A methionine on a helix of the target, the delta subunit of Desulfovibrio 2-oxoglutarate ferredoxin oxidoreductase, offers a flexible, hydrophobic side chain for a binder to close around. The binder here is a 116-residue nanobody.

Target sequence: MSAEKKTFTVRVNAERCKACGYCKEMCPKQVYDFGEELNAAGYKYMAVVAMERCIGCRTCMMVCPDFATQVDDND

Starting nanobody: QLQLVESGGGLVQAGGSMRLSCAASGTSINYFYGWHRQAPGKQRELVAKIFGGLPVYDDSVKGRFTISRDNTKNTVYLQMNSLKVEDTAVYYCAALWSWYYYEMYWGQGTQVTVSS

The two are predicted to dock like this:
């Protein structure tokens, strides 16, 4: 019996992010949006705004040129 | 439907080398390719990818691993040198379809075990 809802933790490495927007554009569940803060390099880095929508596809990891996104399985 | 079949995994001594292959069947169209790995008790992590035609690596494997693509064979490789025990994991080939919409495809994985 598998009644448990699969959930995921989504992380952004703020200092690696160069605000290219690829993860936001390509996420099928709109997990990402630009944040309100700048990192040390001056980029308005990506924030996780709807982690509960993540389906674990890991598209964001494949499109990020800077290895700034990570998706982890919960449990 | 794209199918990805990994091969080349197995047992290797620390300090050794191994090459993984990922054969893509069904079509030879534009895909972004990457290698992920998952060690026991750890999260699946991306270690190498070809992005915009250029190889890009996680810091943990930079200088030791090389990703490459043979378009004539529709195959992606991961050459792993100077292997460490901590490289032990199931390695997964992944492809991101980029034609009219984005779709992720995964292989079944190949076990790499590095013994000391």
């Amino acid at each position: 019996m598998s009644a448990e809802k699969k959930t995921f933790t989504v992380r952004v490495n703020a200092e690696r992010c160069k605000a290219c927007g690829y993860c936001k554009e390509m996420c099928p569940k709109q997990v990402y949006d630009f944040g309100e803060e700048l990192n040390a390099a001056g980029y308005k880095y990506m924030a996780v705004v709807a982690m509960e929508r993540c389906i674990g596809c890991r598209t964001c990891m494949m499109v990020c040129p800077d290895f700034a996104t990570q998706v982890d399985d919960n449990d | 439907q794209l199918q990805l079949v990994e091969s080349g995994g197995g047992l290797v001594q620390a300090g050794g080398s191994m090459r993984l292959s990922c054969a893509a069947s069904g079509t030879s169209i534009n895909y972004f390719y990457g290698w992920h790995r998952q060690a026991p008790g750890k999260q699946r992590e991306l270690v190498a990818k070809i992005f915009g035609g250029l190889p890009v690596y996680d810091d943990s494997v930079k200088g030791r691993f090389t990703i490459s693509r043979d378009n004539t064979k529709n195959t992606v490789y991961l050459q792993m040198n100077s292997l460490k025990v901590e490289d032990t994991a199931v390695y997964y080939c992944a492809a991101l379809w980029s034609w009219y919409y984005y779709e992720m495809y995964w292989g079944q994985g190949t076990q790499v075990t590095v013994s000391s």

Residues are numbered sequentially along each chain, not by an antibody scheme. That methionine is the target's Met62, and in the starting design the binder's Leu46, Lys49, Ala94, Leu96 and Met104 surround it. Nearby, the target's Phe67 lies in a loop.

Structures and outcomes alike are computed, so statements about binding reflect the predicted quality of the interface and rest on no experiment. Each design makes one substitution in the running best, which at first is the starting nanobody.

## Design 1: position 32

For the phenylalanine 32 to isoleucine variant, predicted binding deteriorates sharply. In CDR1, Phe32 only grazes the target's Met62, yet with isoleucine the binder cannot be placed reliably. So slight a contact hardly explains the loss; perhaps a side chain branched next to the backbone sits poorly here.

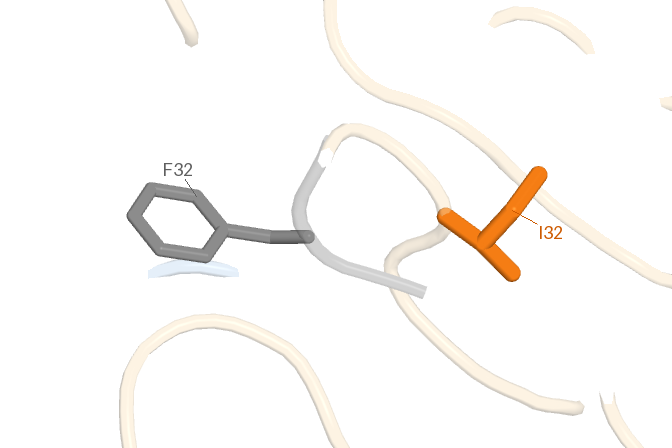
Phenylalanine 32 (gray) to isoleucine (orange), laid onto the earlier pose, with no target residue (otherwise blue) near enough to draw. Throughout, dashed lines are the polar contacts of just the one model drawn; the discussion ignores those that don't recur across predictions.

## Design 2: position 96

Mutating leucine 96 to tyrosine greatly diminishes modelled binding. Leu96, in CDR3, rests against the target's Thr59 and Met62, whereas the variant finds no convincing pose. One plausible cost is burying a hydroxyl group without a hydrogen-bond partner.

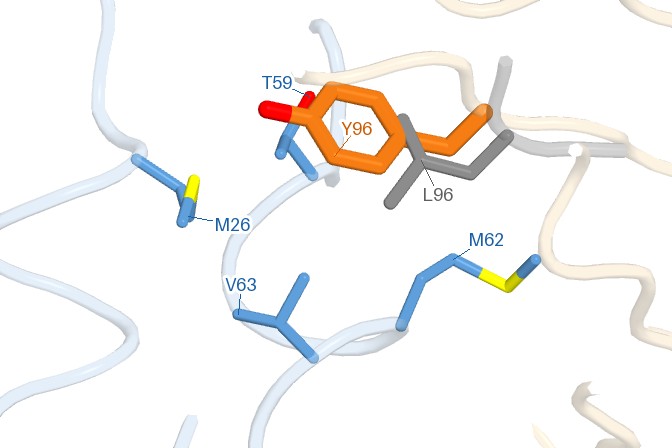
Leucine 96 to tyrosine, with the target's Met26, Thr59, Met62 and Val63.

## Design 3: position 58

Binding is evaluated for aspartate 58 to leucine, which is predicted to hurt it. Asp58 of CDR2 lies against the target's Phe67, and with leucine the docking becomes uncertain. Leucine might seem a natural partner for an aromatic ring, but the target's Arg16 is also close and may favor a negative charge.

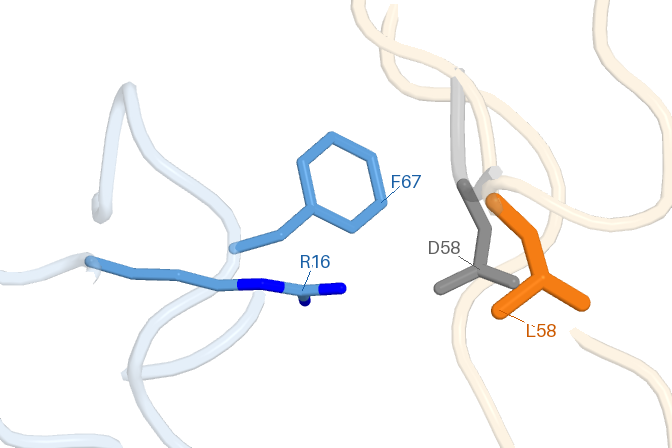
Aspartate 58 to leucine, laid onto the earlier pose, with the target's Arg16 and Phe67.

## Design 4: position 49

The prediction for lysine 49 to tryptophan is strongly affinity-reducing. Lys49, in CDR2, donates hydrogen bonds to the target backbone at Met61, Met62 and Cys64, while its carbon chain lies along Met62 and Phe67. The variant has no dependable pose. Carbonyls exposed at the end of a helix suit an ammonium group, and an indole ring probably cannot serve them in the same way.

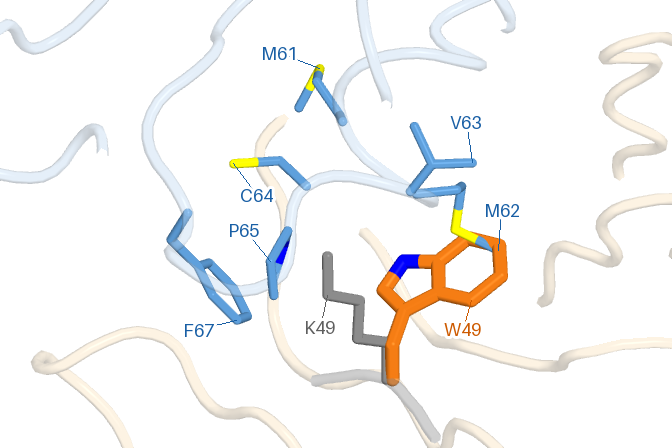
Lysine 49 to tryptophan, laid onto the earlier pose, with the target's Met61 through Pro65 and Phe67.

## Design 5: position 56

As for valine 56 to serine, the nanobody ends up binding better in the model. Both residues contact the target's Phe67 from CDR2, and the binder's Phe51 actually loses its packing against the target's Tyr22 and Val63. The contacts therefore leave the gain unexplained. Ser56 is carried forward in the running best.

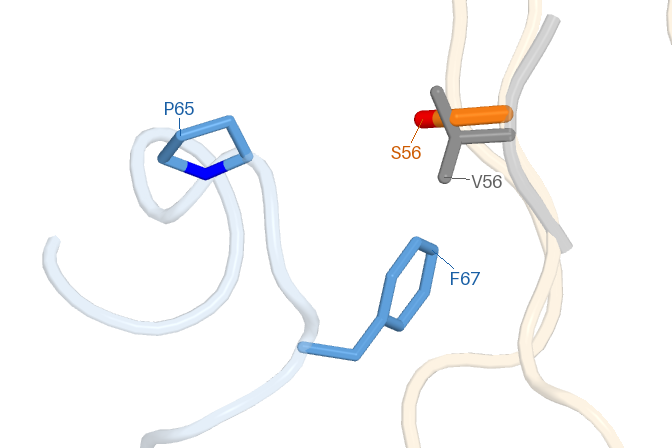
Valine 56 to serine, beside the target's Pro65 and Phe67.

## Design 6: position 49

For the lysine 49 to phenylalanine variant, binding is expected to deteriorate severely. No trustworthy complex emerges. A phenyl ring could in principle lie against the target's Met62 and Phe67, but it cannot replace lysine's hydrogen bonds to the backbone, which is the likely trouble.

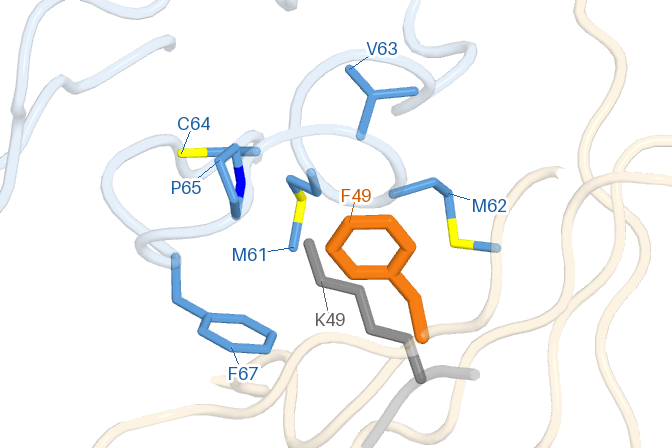
Lysine 49 to phenylalanine, with the target's Met61 through Pro65 and Phe67.

## Design 7: position 34

Mutating glycine 34 to methionine diminishes predicted binding. Gly34 of CDR1 skims the target's Met62, while the new methionine skims Met61 and the pose shifts. The binder's Phe32 now packs against both, and its Glu45 gains a salt bridge to the target's Arg16. However, the binder's Gln43 and Arg44 lose their hold on the target strand at Gln70, Asp72 and Asp73. The added bulk seems to push the binder out of position.

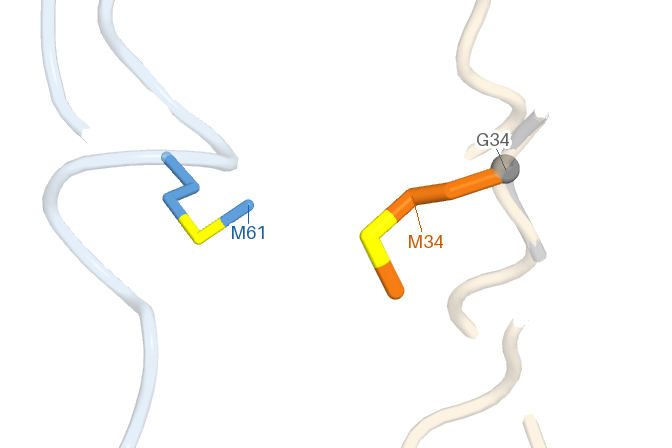
Glycine 34 to methionine, with the old binder laid onto the new pose, near the target's Met61.

## Design 8: position 96

Evaluated in the model, leucine 96 to phenylalanine neither helps nor hurts binding. The ring keeps the contacts with the target's Thr59 and Met62 and adds Val63, and the binder's His36 also reaches Met62. An aromatic ring evidently fits, which points to the hydroxyl as tyrosine's problem. The running best keeps Leu96.

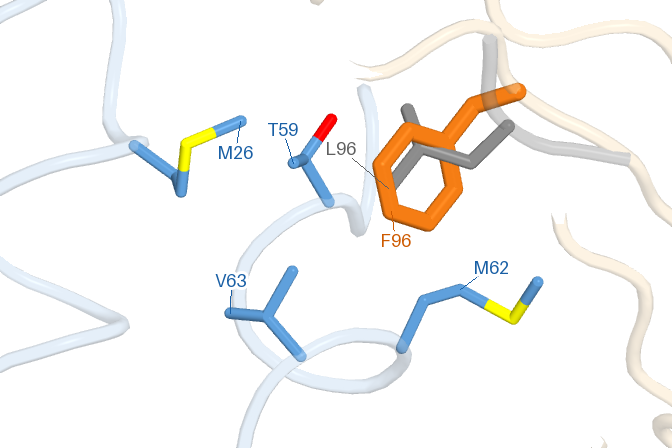
Leucine 96 to phenylalanine, among the target's Met26, Thr59, Met62 and Val63.

## Design 9: position 104

Methionine 104 to histidine is computed to be affinity-reducing. Met104, in CDR3, presses on the target's Met62. Histidine instead lies against the target's Cys57, Arg58 and Thr59, with hydrogen bonds to Thr59 and the Cys57 backbone. Polar groups must shed water to make such bonds, and these apparently do not repay the lost hydrophobic contact.

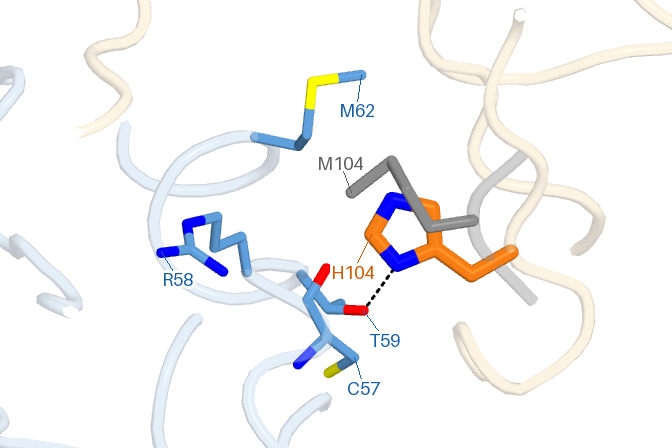
Methionine 104 to histidine, with the target's Cys57, Arg58, Thr59 and Met62.

## Design 10: position 32

As for phenylalanine 32 to lysine, the nanobody is predicted to bind about as well as before. Lysine makes fuller contact with the target's Met62, and the binder's His36 and Met104 pick up the target's Met62 and Thr59, respectively. A ring thus seems unnecessary, and isoleucine's difficulty may well be its shape. Phe32 stays.

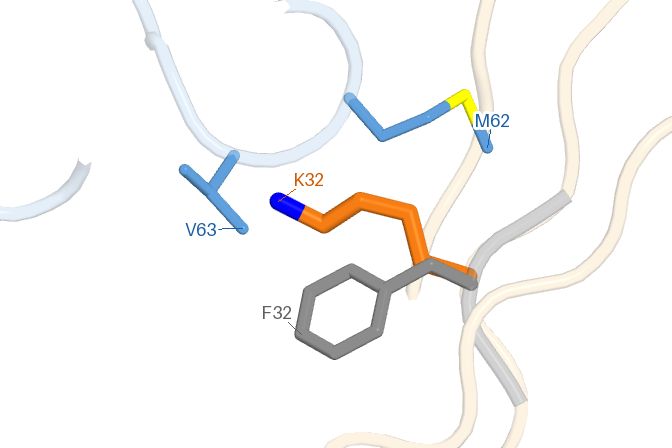
Phenylalanine 32 to lysine, beside the target's Met62 and Val63.

## Design 11: position 34

For the glycine 34 to alanine variant, modelled binding deteriorates greatly. The new methyl group meets the target's Met62, which glycine only brushes, while the binder's framework Leu46 loses contact with it. Glycine may leave room that Met62 needs in order to settle. The penalty does not simply follow size, since the larger methionine, with its shifted pose, costs less.

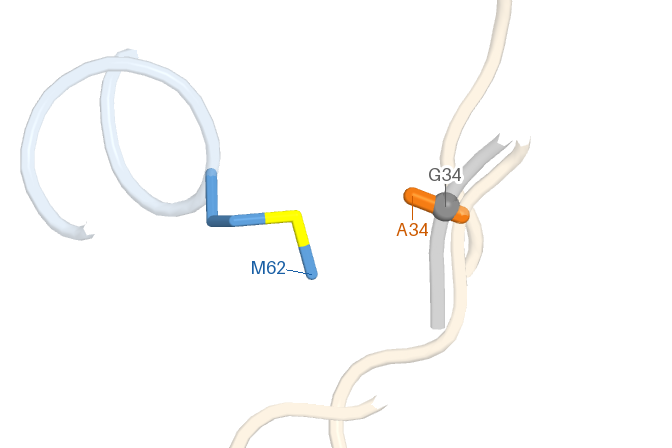
Glycine 34 to alanine, next to the target's Met62.

## Design 12: position 49

In the lysine 49 to methionine mutant, predicted binding is much diminished. The hydrogen bonds to the backbone vanish, and only glancing contacts with the target's Met62, Cys64 and Phe67 remain, although the binder's His36 gains contact with Met62. Methionine resembles lysine in being long and flexible, so this comparison points most directly to the charged tip.

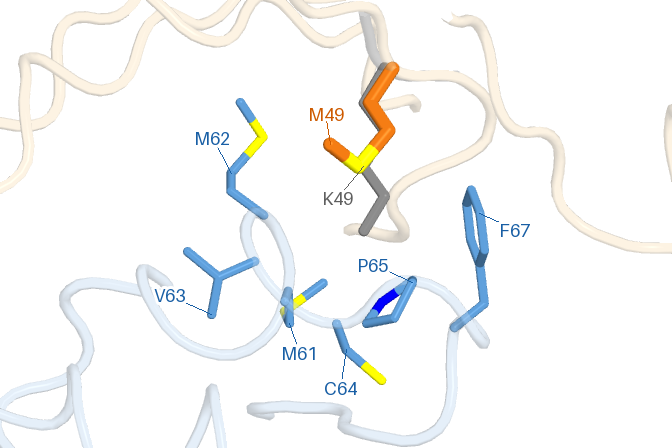
Lysine 49 to methionine, with the target's Met61 through Pro65 and Phe67.

## Design 13: position 49

Binding is computed for lysine 49 to tyrosine, which hurts it badly. The binder has no well-defined placement on the target. Tyrosine can donate a hydrogen bond, but a neutral hydroxyl on a rigid ring is presumably no match for an ammonium group serving several carbonyls at once.

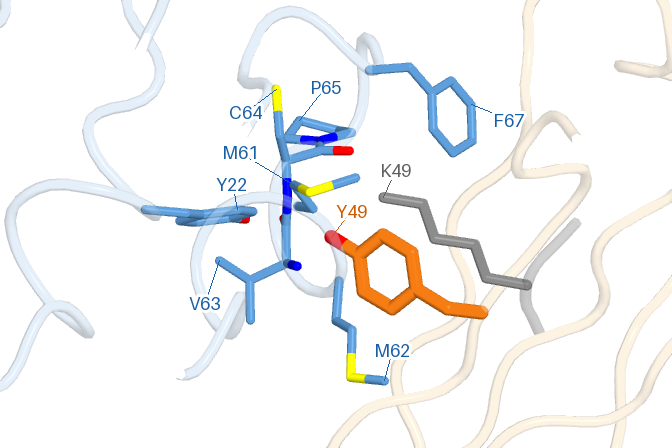
Lysine 49 to tyrosine, with the target's Tyr22, Met61 through Pro65, and Phe67.

## Design 14: position 56

The prediction for serine 56 to threonine is affinity-neutral. Either side chain rests on the target's Phe67. Threonine has nearly the shape of valine, so branching alone is unlikely to explain valine's poorer showing, and its greater hydrophobicity may play a part. Ser56 is retained.

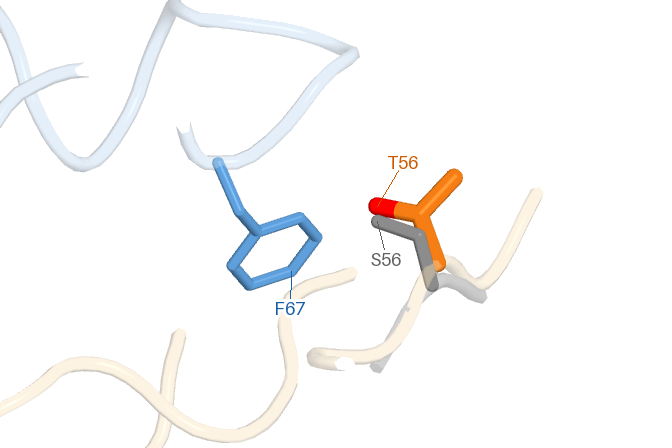
Serine 56 to threonine, beside the target's Phe67.

## Design 15: position 97

As for tryptophan 97 to alanine, the nanobody ends up with better predicted binding. Neither residue at this CDR3 position keeps steady contact with the target, so the contacts offer no explanation. Removing a bulky ring could influence the loop that presents the neighboring Leu96. Ala97 joins Ser56 in the running best.

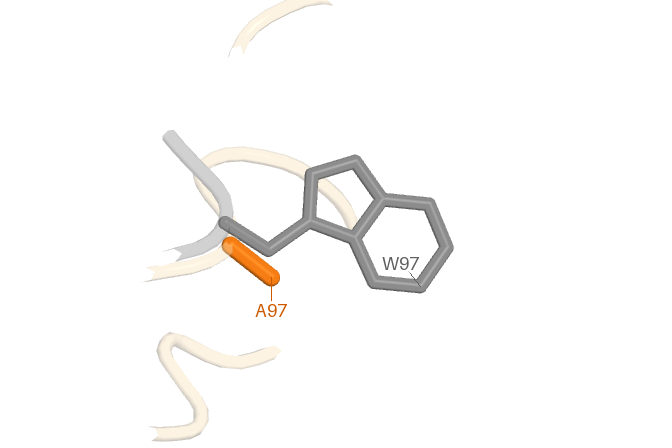
Tryptophan 97 to alanine, with no target residue close enough to draw.

## Design 16: position 101

For the tyrosine 101 to proline variant, binding is expected to improve. This CDR3 position has no lasting target contact before or after. The only new feature, the binder's Arg44 approaching the like-charged Arg58 of the target, would ordinarily be unfavorable. Proline restricts the backbone and may steady the loop, though that is conjecture. Pro101 is carried forward.

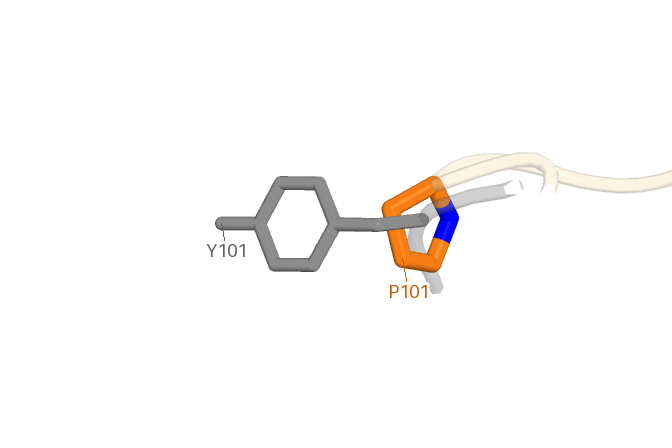
Tyrosine 101 to proline, with no target residue near enough to show.

## Design 17: position 29

Mutating isoleucine 29 to serine preserves modelled binding. Neither side chain engages the target from this part of CDR1. The binder's Arg44 is no longer close to the target's Arg58, without evident benefit, and the running best keeps Ile29.

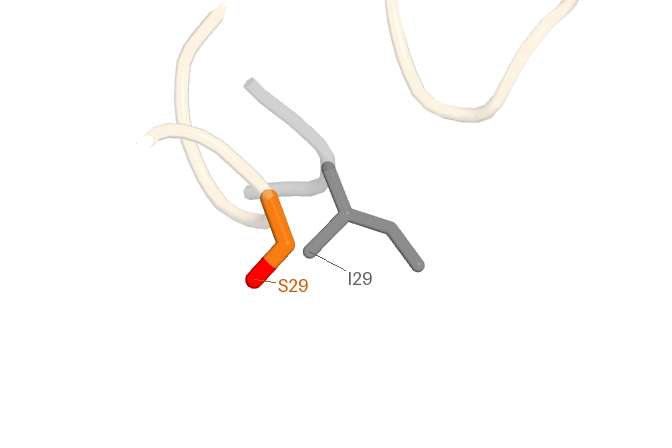
Isoleucine 29 to serine, with no target residue close enough to appear.

## Design 18: position 56

Binding is evaluated for serine 56 to alanine, which is predicted neither to help nor to hurt. In the running best, Ser56 now only brushes the target's Phe67, whereas alanine sits against it. The binder's Arg44 again parts from the target's Arg58. Serine's hydroxyl appears dispensable, but the substitution is not kept.

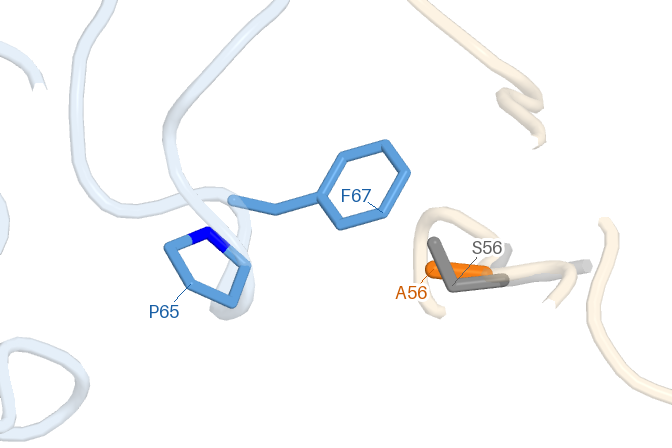
Serine 56 to alanine, beside the target's Pro65 and Phe67.

## What this target asks of a binder

The best design overall combines valine 56 to serine, tryptophan 97 to alanine and tyrosine 101 to proline. Its interface is modelled with confidence, and its predicted binding is far better than that of the start.

Final sequence: QLQLVESGGGLVQAGGSMRLSCAASGTSINYFYGWHRQAPGKQRELVAKIFGGLPSYDDSVKGRFTISRDNTKNTVYLQMNSLKVEDTAVYYCAALASWYPYEMYWGQGTQVTVSS

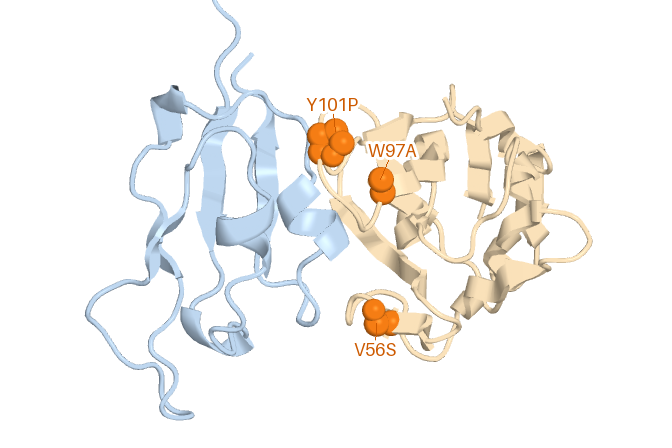
The whole final complex, with the target pale blue, the binder pale orange, and the binder's Ser56, Ala97 and Pro101 side chains as orange spheres.

The predictions favor a largely hydrophobic enclosure for the target's Met62, formed by the binder's His36, Leu46, Ala94, Leu96, Met104 and the carbon chain of Lys49. Position 34 does best as glycine, and position 96 accepts leucine or phenylalanine. Position 49 calls for lysine, which bonds to the target backbone where the helix ends; every replacement tried is predicted to bind far worse.

Around this center, the favored design sets Leu46, Lys49 and Asp58 against the target's Phe67, and pairs Asp58 and Asp59 with the target's Arg16. Its Gln43 and Arg44 hold the target strand from Gln70 to Asp73, while its Tyr102 and Trp106 cover the target's Met26 and Arg58, respectively. Of these binder residues, only Lys49 and Asp58 are tested by substitution.

The predictions also favor serine, threonine or alanine over valine at binder position 56, along with alanine at 97 and proline at 101, although those two make no steady target contact. They argue against isoleucine at 32, a side chain at 34, leucine in place of the acid at 58, tyrosine at 96, and histidine at 104, where new hydrogen bonds come at the price of packing against the target's Met62.